# Side-chain swaps in a minibinder against a Silanimonas substrate-binding protein

The target is a substrate-binding periplasmic protein from Silanimonas sp.

Target sequence: MRRSLILCLLAASAVATALPAREACIRTVRWEPSEPPYNLRLPDGRQGGYSADLVVEVLRRMGCEARLVDMRWPRALVELEAGRLDIMPGMMRTPERDVFARFTRSINFSPNLLYLSGAARQRNPALRTLADLRSTSLTIGVESSAAYGPAFVALKDDPAFRARLYFVPNQRTAWQMLATGRLDGLISDDVLARMVGLPMQPEASEVRAVLTVAEAHALIGLSRRSVDAAFAERFDAVLAETVADGWLPKLRERYIGCPTDPATLGCLDPKPSDAAESENETPP

Starting binder sequence: MKFKKISKKDVKKIAKKMKDVSDIARLIYFYEQYEKTGNVSSLEMFLKKWMKKNGIKELELDDE

Computed backbone of the complex, before any changes:
């Protein structure tokens, strides 16, 4: 007897070669054209990047279509909470964000480091910790909306520490200001420093990382309002498969340019202060 | 080597010579900074470093 699995009454009985209609599995994904290496418009016009390509592949393995939506970060958070955006890669998990998003495993380990000019280092040879900034006259660029982990949070309300901070809208602005001498240093993640920040600096400025501010893992947030728990669990499981089969570590290496540790999804041999400077520096 | 002016067409031509997507990502970033500001310095510095690393002495760029 044919199972009639194509018929309405027997739709619960699966035939391996007959698939139900799937046009409804479209997921919106936050993307931006100029966040290299995570999100960028490639020269052929494709919406790409490490974050874009990984989410497209995970969704493809699940039989879903990714719709990459050009959206600035602050709006993306609002839309994710409202359920008008389904998926937002590159998020740090916080208690406030747990209210409206489910989080995956880590997709990228990129520690936040304190970078100083050579002049700043020479004038402050005793600097060892983030708290030591309080006894300096340094001006340190920090991103207004960034979470820099427990050490920074513990210090952010200290008037002497806060007096050292110059708030910028993004890390790229801080790197530009450092290059023109308007900052003594900045806090930046390892990847952005390798890709963009350090190559912008005059060699004579002798900018380098001096300490680790925070270990940082970027995750993927899925809207609790628009993405059910079963889908989010399956998404994370497929993400784990891309790590286990080597596809994701290879993708990361292609975009970021460092050999990738599959256990952390960070650069092999990341150092708190030394590794990023030597790998991305070129002579004048 | 000094670059006078670099077009979007030149960027596509240069990108085709790049083996690593990480270099393409850097190229796109620095071109956008040049396009936004009119200042070629960061793009020029990056391209010189990339050419030296890859043993390239000259680039063929389109006339505007």
């Amino acid at each position: 007897m044919r199972r009639s699995l194509i018929l309405c009454l027997l739709a619960a009985s699966a035939v391996a070669t007959a698939l139900p209609a799937r046009e409804a599995c479209i997921r919106t994904v936050r993307w931006e054209p100029s966040e290299p290496p995570y999100n960028l418009r490639l020269p052929d016009g494709r919406q790409g990047g490490y974050s874009a390509d990984l989410v497209v592949e995970v969704l493809r393995r699940m039989g879903c279509e990714a719709r990459l939506v050009d959206m600035r970060w602050p709006r993306a958070l609002v839309e994710l909470e409202a359920g008008r955006l389904d998926i937002m890669p590159g998020m740090m998990r916080t208690p406030e964000r747990d209210v409206f998003a489910r989080f995956t495993r880590s997709i990228n380990f990129s520690p936040n480091l304190l970078y100083l000019s050579g002049a700043a280092r020479q004038r402050n040879p005793a600097l060892r910790t983030l708290a030591d900034l309080r006894s300096t006259s340094l001006t340190i660029g920090v991103e207004s909306s960034a979470a820099y982990g427990p050490a920074f949070v513990a210090l952010k309300d200290d008037p002497a520490f806060r007096a050292r901070l110059y708030f910028v809208p993004n890390q790229r602005t801080a790197w530009q200001m450092l290059a023109t001498g308007r900052l003594d240093g900045l806090i930046s993640d390892d990847v952005l420093a390798r890709m963009v920040g350090l190559p912008m600096q005059p060699e004579a400025s002798e900018v380098r990382a001096v300490l680790t501010v925070a270990e940082a893992h970027a995750l993927i947030g899925l809207s609790r309002r628009s993405v059910d728990a079963a889908f989010a669990e399956r998404f994370d499981a497929v993400l784990a498969e891309t790590v286990a089969d080597g596809w994701l570590p290879k993708l990361r290496e292609r975009y970021i340019g460092c050999p990738t540790d599959p256990a952390t999804l960070g650069c092999l041999d990341p150092k708190p202060s030394d590794a990023a400077e030597s790998e991305n520096e070129t002579p004048p | 080597m000094k670059f006078k002016k670099i077009s979007k067409k030149d960027v596509k031509k240069i990108a085709k010579k790049m083996k690593d997507v990480s270099d393409i990502a850097r190229l796109i970033y620095f071109y956008e900074q040049y396009e936004k500001t009119g200042n070629v310095s960061s793009l020029e510095m990056f391209l010189k470093k990339w050419m030296k690393k890859n043993g390239i002495k000259e680039l063929e760029l389109d006339d505007e």

All structures and effects on binding here are computed, and none has been tested experimentally.

## Design 1: p.Val21Ile/p.Arg26Ala

The swaps p.Val21Ile/p.Arg26Ala, both in helix 2, are predicted to make the binder hold the target less well. Binder Arg26 donates hydrogen bonds to the backbone of target Arg194 and Met195, which alanine's methyl group cannot do. Binder Ile21 keeps valine's contact with target Tyr255 but loses target Arg254. Either loss could matter, and the starting sequence remains the baseline.

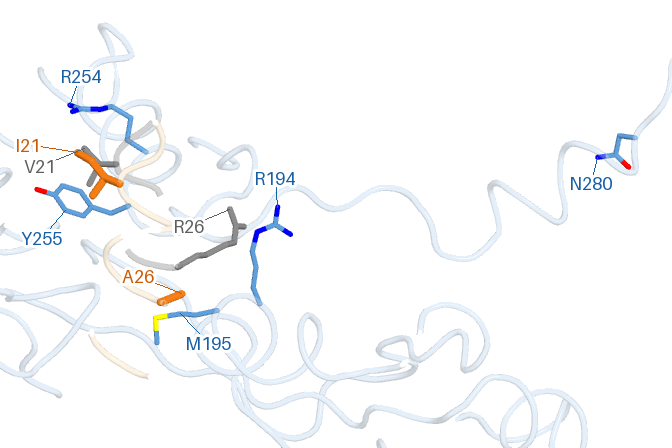
The swaps p.Val21Ile/p.Arg26Ala, with old side chains gray, new ones orange, and target residues including Arg194, Met195, Arg254 and Tyr255 blue. Throughout, dashed lines are the polar contacts of just the one model drawn; only those that persist from model to model count as bonds in the text.

## Design 2: p.Ser22Asp/p.Met45Leu

For predicted binding, p.Ser22Asp/p.Met45Leu is strongly detrimental. In the baseline, binder Ser22 makes a backbone-to-backbone hydrogen bond with target Arg254 and rests against target Tyr255, while binder Met45 in helix 3 only grazes the target. The variant cannot be placed reliably. A charge may be costly where the backbones approach so closely, but neither swap is isolated, and both are dropped.

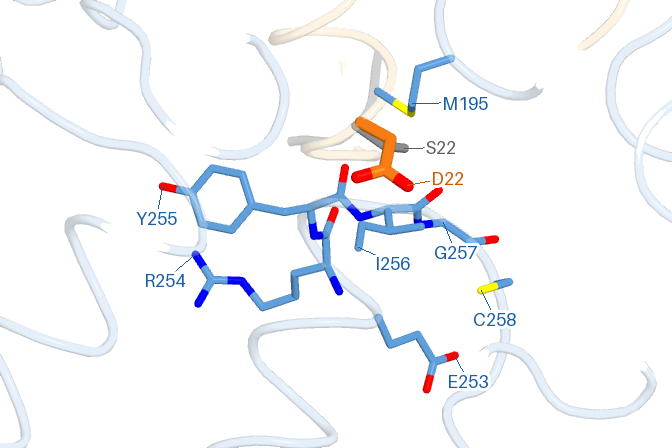
The swap p.Ser22Asp near target Arg254, Tyr255 and Ile256, with the variant laid onto the baseline's pose.

## Design 3: p.Ser42Asp

The p.Ser42Asp variant's modeled affinity is higher than the baseline's. Binder Ser42, in helix 3, only brushes target Met200, whereas aspartate forms a salt bridge with target Arg172. That arginine no longer touches binder Tyr29, but the charge pairing apparently outweighs the loss. This design becomes the baseline.

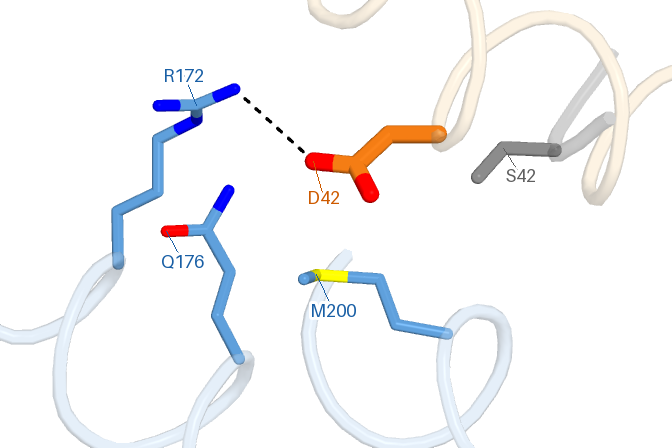
The swap p.Ser42Asp beside target Arg172, Gln176 and Met200.

## Design 4: p.Asp42Gln

The swap p.Asp42Gln is expected to weaken binding. Glutamine is longer and uncharged, and it lies against target Met200 instead of pairing with target Arg172. Binder Phe30 gains contact with target Pro199, yet the extra packing seems a poor substitute for the salt bridge. The binder keeps Asp42.

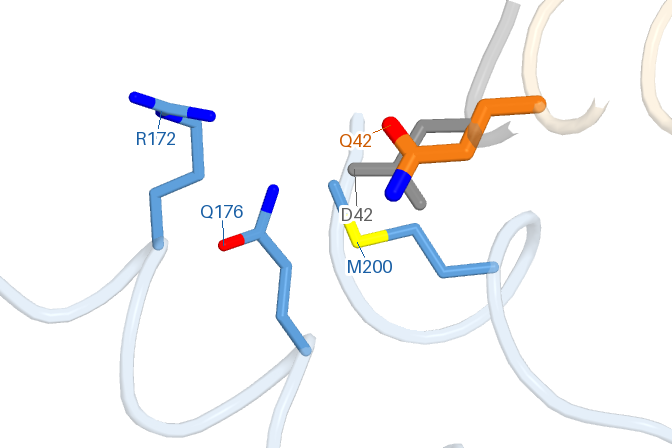
The swap p.Asp42Gln with target Arg172, Gln176 and Met200.

## Design 5: p.Lys12Leu/p.Lys49Val

For computed binding, p.Lys12Leu/p.Lys49Val is beneficial. In helix 1, binder Lys12 has no lasting contact, while leucine lightly touches target Pro43. In helix 3, binder Val49 gives up lysine's hydrogen bonds to the backbone of target Pro199 and Gln201. Elsewhere, binder Tyr29 gains target Leu192, and binder Arg26 loses its bond to target Arg194. These mixed changes do not readily explain the gain. Both swaps enter the baseline.

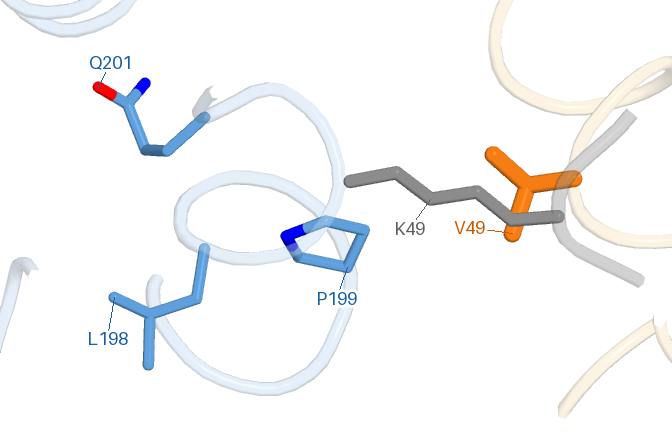
The swap p.Lys49Val near target Leu198, Pro199 and Gln201.

## Design 6: p.Ala25Leu/p.Asp42Asn

Together, p.Ala25Leu/p.Asp42Asn make predicted binding much worse, and no dependable complex emerges. Binder Ala25, in helix 2, sits against target Pro37, where leucine may not fit. In the current baseline, binder Asp42 hydrogen-bonds to target Gln176 and touches target Met200; asparagine keeps its shape but removes its charge. Either swap could be responsible, and neither is kept.

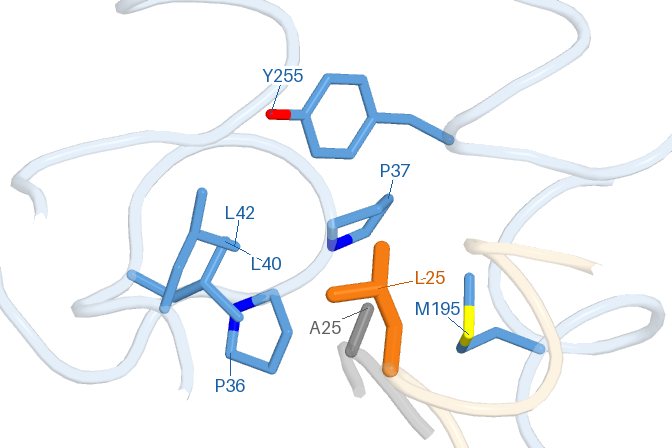
The swap p.Ala25Leu among target Pro36, Pro37, Leu40 and Leu42.

## Design 7: p.Ile24Asn/p.Asp42Glu

With p.Ile24Asn/p.Asp42Glu, estimated affinity is far lower than the baseline's, and the binder's placement becomes uncertain. Binder Ile24, in helix 2, covers target Pro43, whose nonpolar ring is probably a poor partner for asparagine. Glutamate preserves the charge at binder position 42 but carries it farther out. The effects cannot be separated, and the baseline stands.

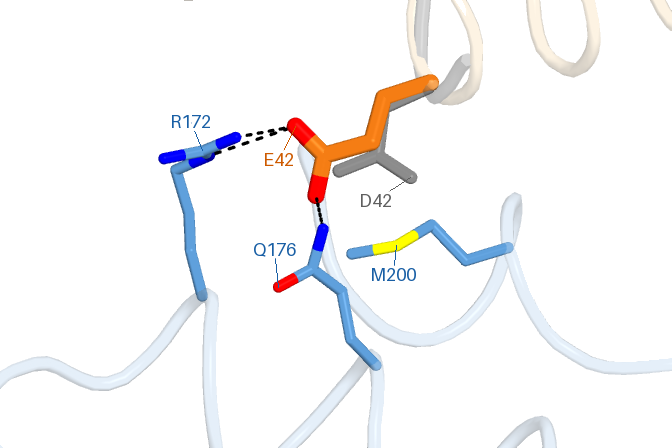
The swap p.Asp42Glu beside target Arg172, Gln176 and Met200.

## Design 8: p.Arg26Phe/p.Ile28Thr

For modeled binding, p.Arg26Phe/p.Ile28Thr is highly detrimental. Phenylalanine cannot reproduce binder Arg26's hydrogen bond to the backbone of target Met195. Threonine offers less nonpolar surface than binder Ile28, which meets target Pro36 and Leu40 from helix 2. With no trustworthy pose for the variant, these explanations remain inferences. Both swaps are dropped.

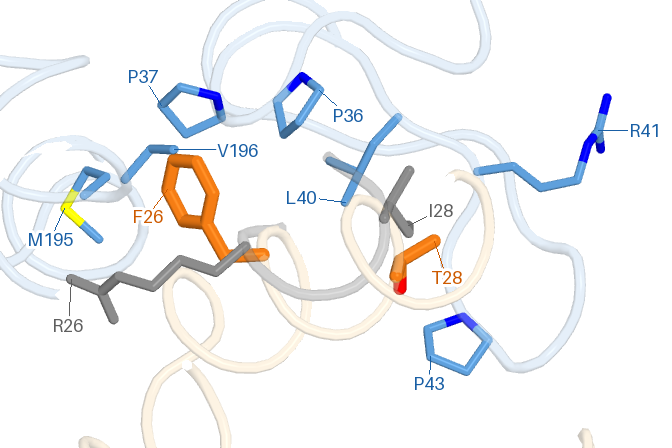
The swaps p.Arg26Phe/p.Ile28Thr with target Pro36, Leu40, Met195 and Val196.

## Design 9: p.Ala25Leu/p.Glu32Asp

The pair p.Ala25Leu/p.Glu32Asp is predicted to weaken binding greatly, leaving the bound arrangement unresolved. Binder Glu32, in helix 2, hydrogen-bonds to target Ser34, which the shorter aspartate may not reach. Leucine at binder position 25 has now fared badly with different partners, suggesting crowding at target Pro37 without proving it. The baseline is unchanged.

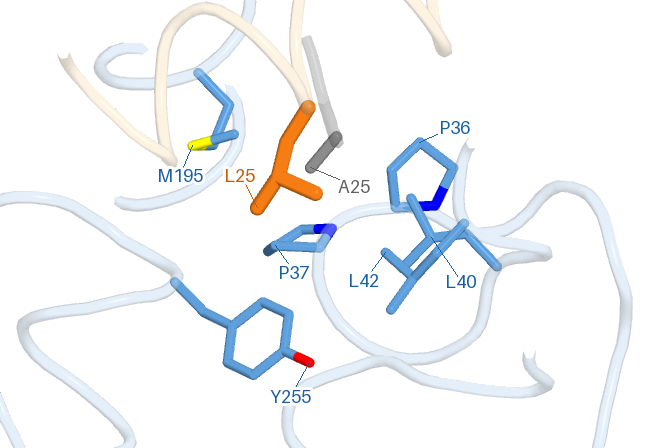
The swap p.Ala25Leu near target Pro36, Pro37, Met195 and Tyr255.

## Design 10: p.Arg26Met

The p.Arg26Met variant's computed affinity is far below the baseline's, with no reliable docking position. Methionine is long and flexible like arginine, but it is uncharged and its side chain cannot donate a hydrogen bond to the backbone of target Met195. This lone swap shows that binder Arg26 matters in the model, probably through its polar tip. Arginine stays.

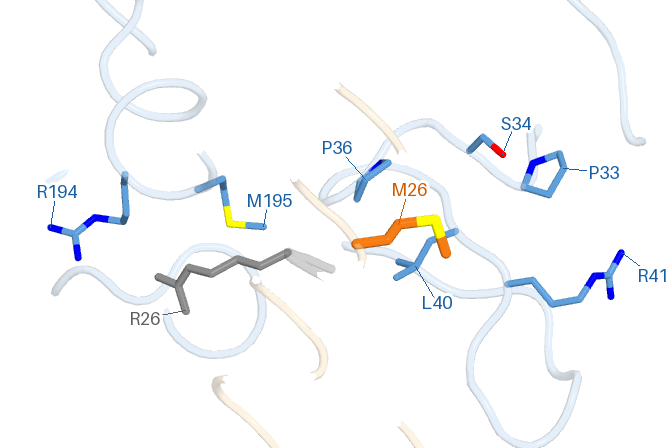
The swap p.Arg26Met with target residues including Arg194 and Met195.

## Design 11: p.Ser22Asn/p.Asp42Ala

For expected binding, p.Ser22Asn/p.Asp42Ala is severely detrimental, and the complex cannot be modeled with confidence. Asparagine adds bulk where binder Ser22 meets the backbone of target Arg254. Alanine removes both the charge of binder Asp42 and its means of bonding to target Gln176. Either could hurt, and neither is carried forward.

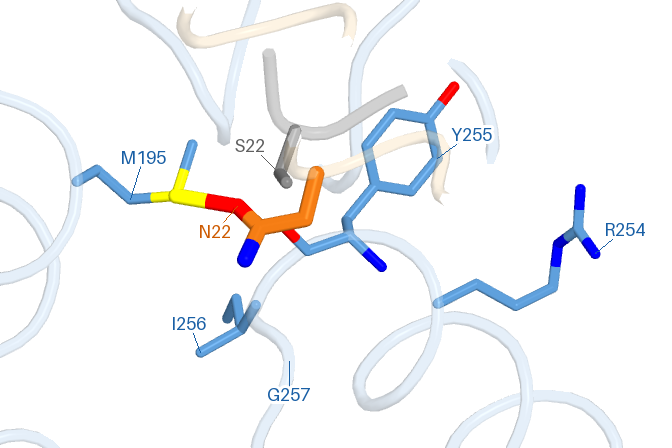
The swap p.Ser22Asn beside target Arg254, Tyr255, Ile256 and Gly257.

## Design 12: p.Phe30Asn/p.Met45Ile

In the prediction, p.Phe30Asn/p.Met45Ile makes the binder much weaker. Binder Phe30, in helix 2, covers target Val196 and Met200, and binder Met45 also leans on that methionine. Their replacements merely skim target Met195 and Pro199, respectively, and binder Arg26 loses its hydrogen bond. Uncovering this hydrophobic patch is a plausible cause. The baseline stands.

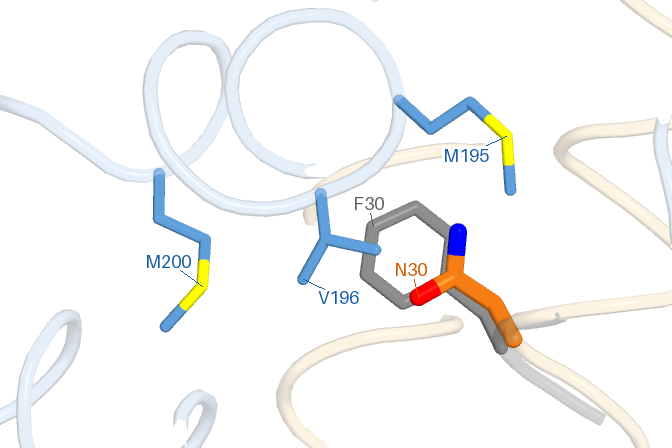
The swap p.Phe30Asn near target Met195, Val196 and Met200.

## Design 13: p.Ala15Ser/p.Glu32Arg

The p.Ala15Ser/p.Glu32Arg variant's predicted affinity is about the same as the baseline's. Binder Ser15, in helix 1, touches target Pro43 as alanine does. Binder Arg32 stays against target Ser34 but loses glutamate's hydrogen bond. Unless the swaps offset each other, neither that bond nor the negative charge seems essential. The pair is not adopted.

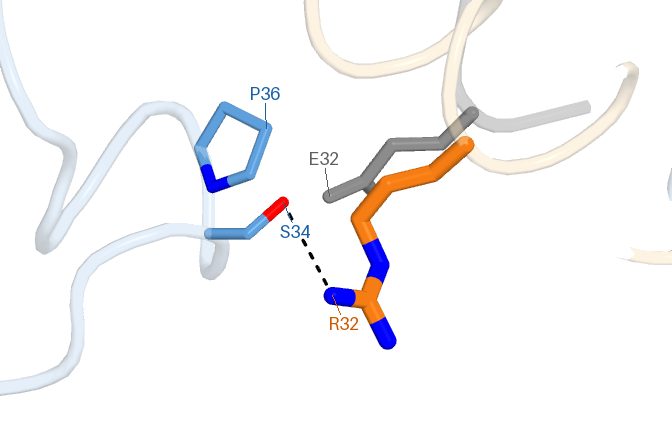
The swap p.Glu32Arg beside target Ser34 and Pro36.

## Design 14: p.Phe30Ile/p.Glu32Val

For computed binding, p.Phe30Ile/p.Glu32Val is very detrimental. Neither new side chain keeps steady contact: binder position 30 leaves target Val196 and Met200, and binder position 32 leaves target Ser34. Isoleucine is hydrophobic but may lack phenylalanine's reach. Both replacements also branch at the beta carbon, which helices tend to disfavor. Neither is kept.

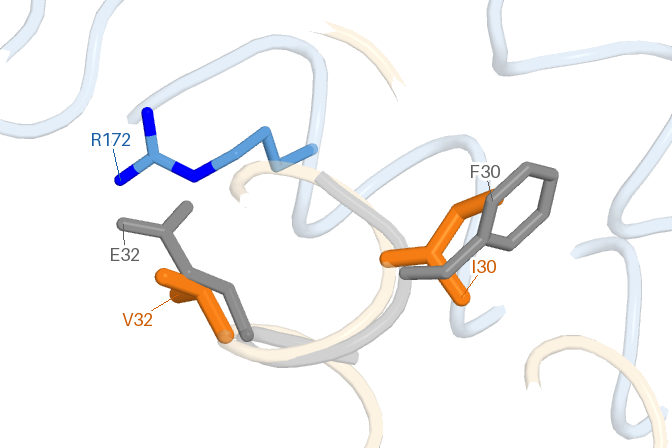
The swaps p.Phe30Ile/p.Glu32Val and target Arg172, with the old binder laid onto the new pose.

## Design 15: p.Asp42Met

On its own, p.Asp42Met makes modeled binding far worse. Methionine lies against target Arg172 and Met200 but forfeits the hydrogen bond to target Gln176, while binder Ile28 loses target Pro36. As with glutamine, packing apparently cannot replace a short, negatively charged side chain here. Aspartate remains.

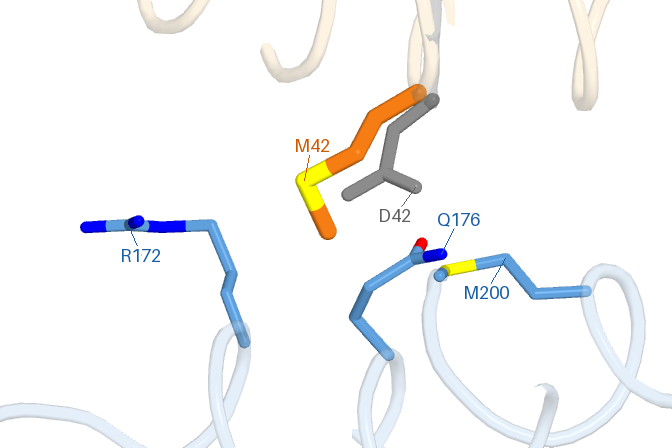
The swap p.Asp42Met among target Arg172, Gln176 and Met200.

## Design 16: p.Val21Leu/p.Glu32Gln

With p.Val21Leu/p.Glu32Gln, predicted affinity is higher than the baseline's. Binder Leu21 keeps valine's contacts with target Arg254 and Tyr255. Binder Gln32 still touches target Ser34 but now hydrogen-bonds to the backbone of target Pro33: its amide can donate to a carbonyl, which charged glutamate cannot. Target Pro36 trades binder Ile28 for binder Tyr29, and binder Ser22 loses target Tyr255. The new bond or leucine's fit may explain the gain, and both swaps are kept.

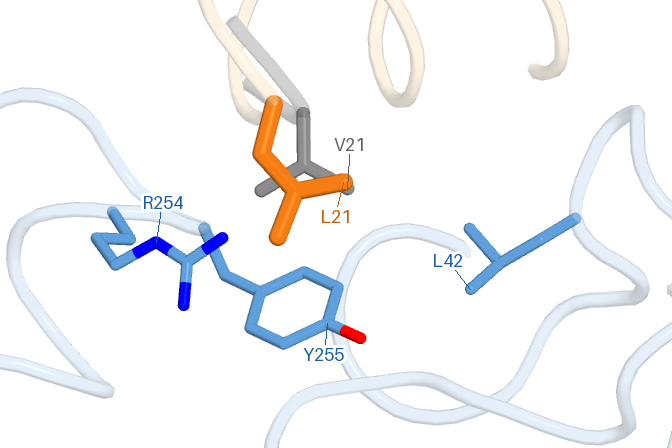
The swap p.Val21Leu near target Leu42, Arg254 and Tyr255.

## The resulting binder

The best design is design 16, carrying p.Lys12Leu/p.Val21Leu/p.Glu32Gln/p.Ser42Asp/p.Lys49Val relative to the start. It is predicted to bind far better than the starting binder, and its interface is modeled with confidence.

Final sequence: MKFKKISKKDVLKIAKKMKDLSDIARLIYFYQQYEKTGNVSDLEMFLKVWMKKNGIKELELDDE

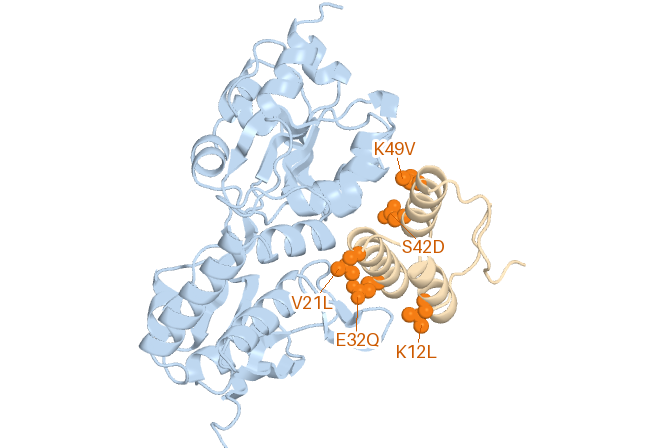
The final complex, with the target pale blue, the binder pale orange, and side chains that differ from the start as orange spheres.

## What this target wants from a binder

The predictions favor an interface built around binder helix 2. Its Ile24, Ala25 and Ile28 offer nonpolar surfaces to target Pro43, Pro37 and Leu40, respectively, with binder Leu12 and Ala15 also meeting target Pro43. Binder Tyr29 spans target Pro36, Leu192 and Val196, while binder Phe30, Met45 and Phe46 gather large hydrophobic side chains around target Met200.

The favored polar residues on the binder are a small Ser22 beside the backbone of target Arg254, Arg26 donating to the backbone of target Met195, and Asp42 facing target Arg172 and Gln176. Binder Leu21 and Gln32 are favored as a pair.

The clearest things to avoid, shown by single swaps, are methionine at binder position 26 and serine, glutamine or methionine in place of binder Asp42. With less certainty, because the swaps come in pairs, the predictions also disfavor larger residues at binder positions 22 and 25, polar ones at 24 and 28, and smaller ones at 30.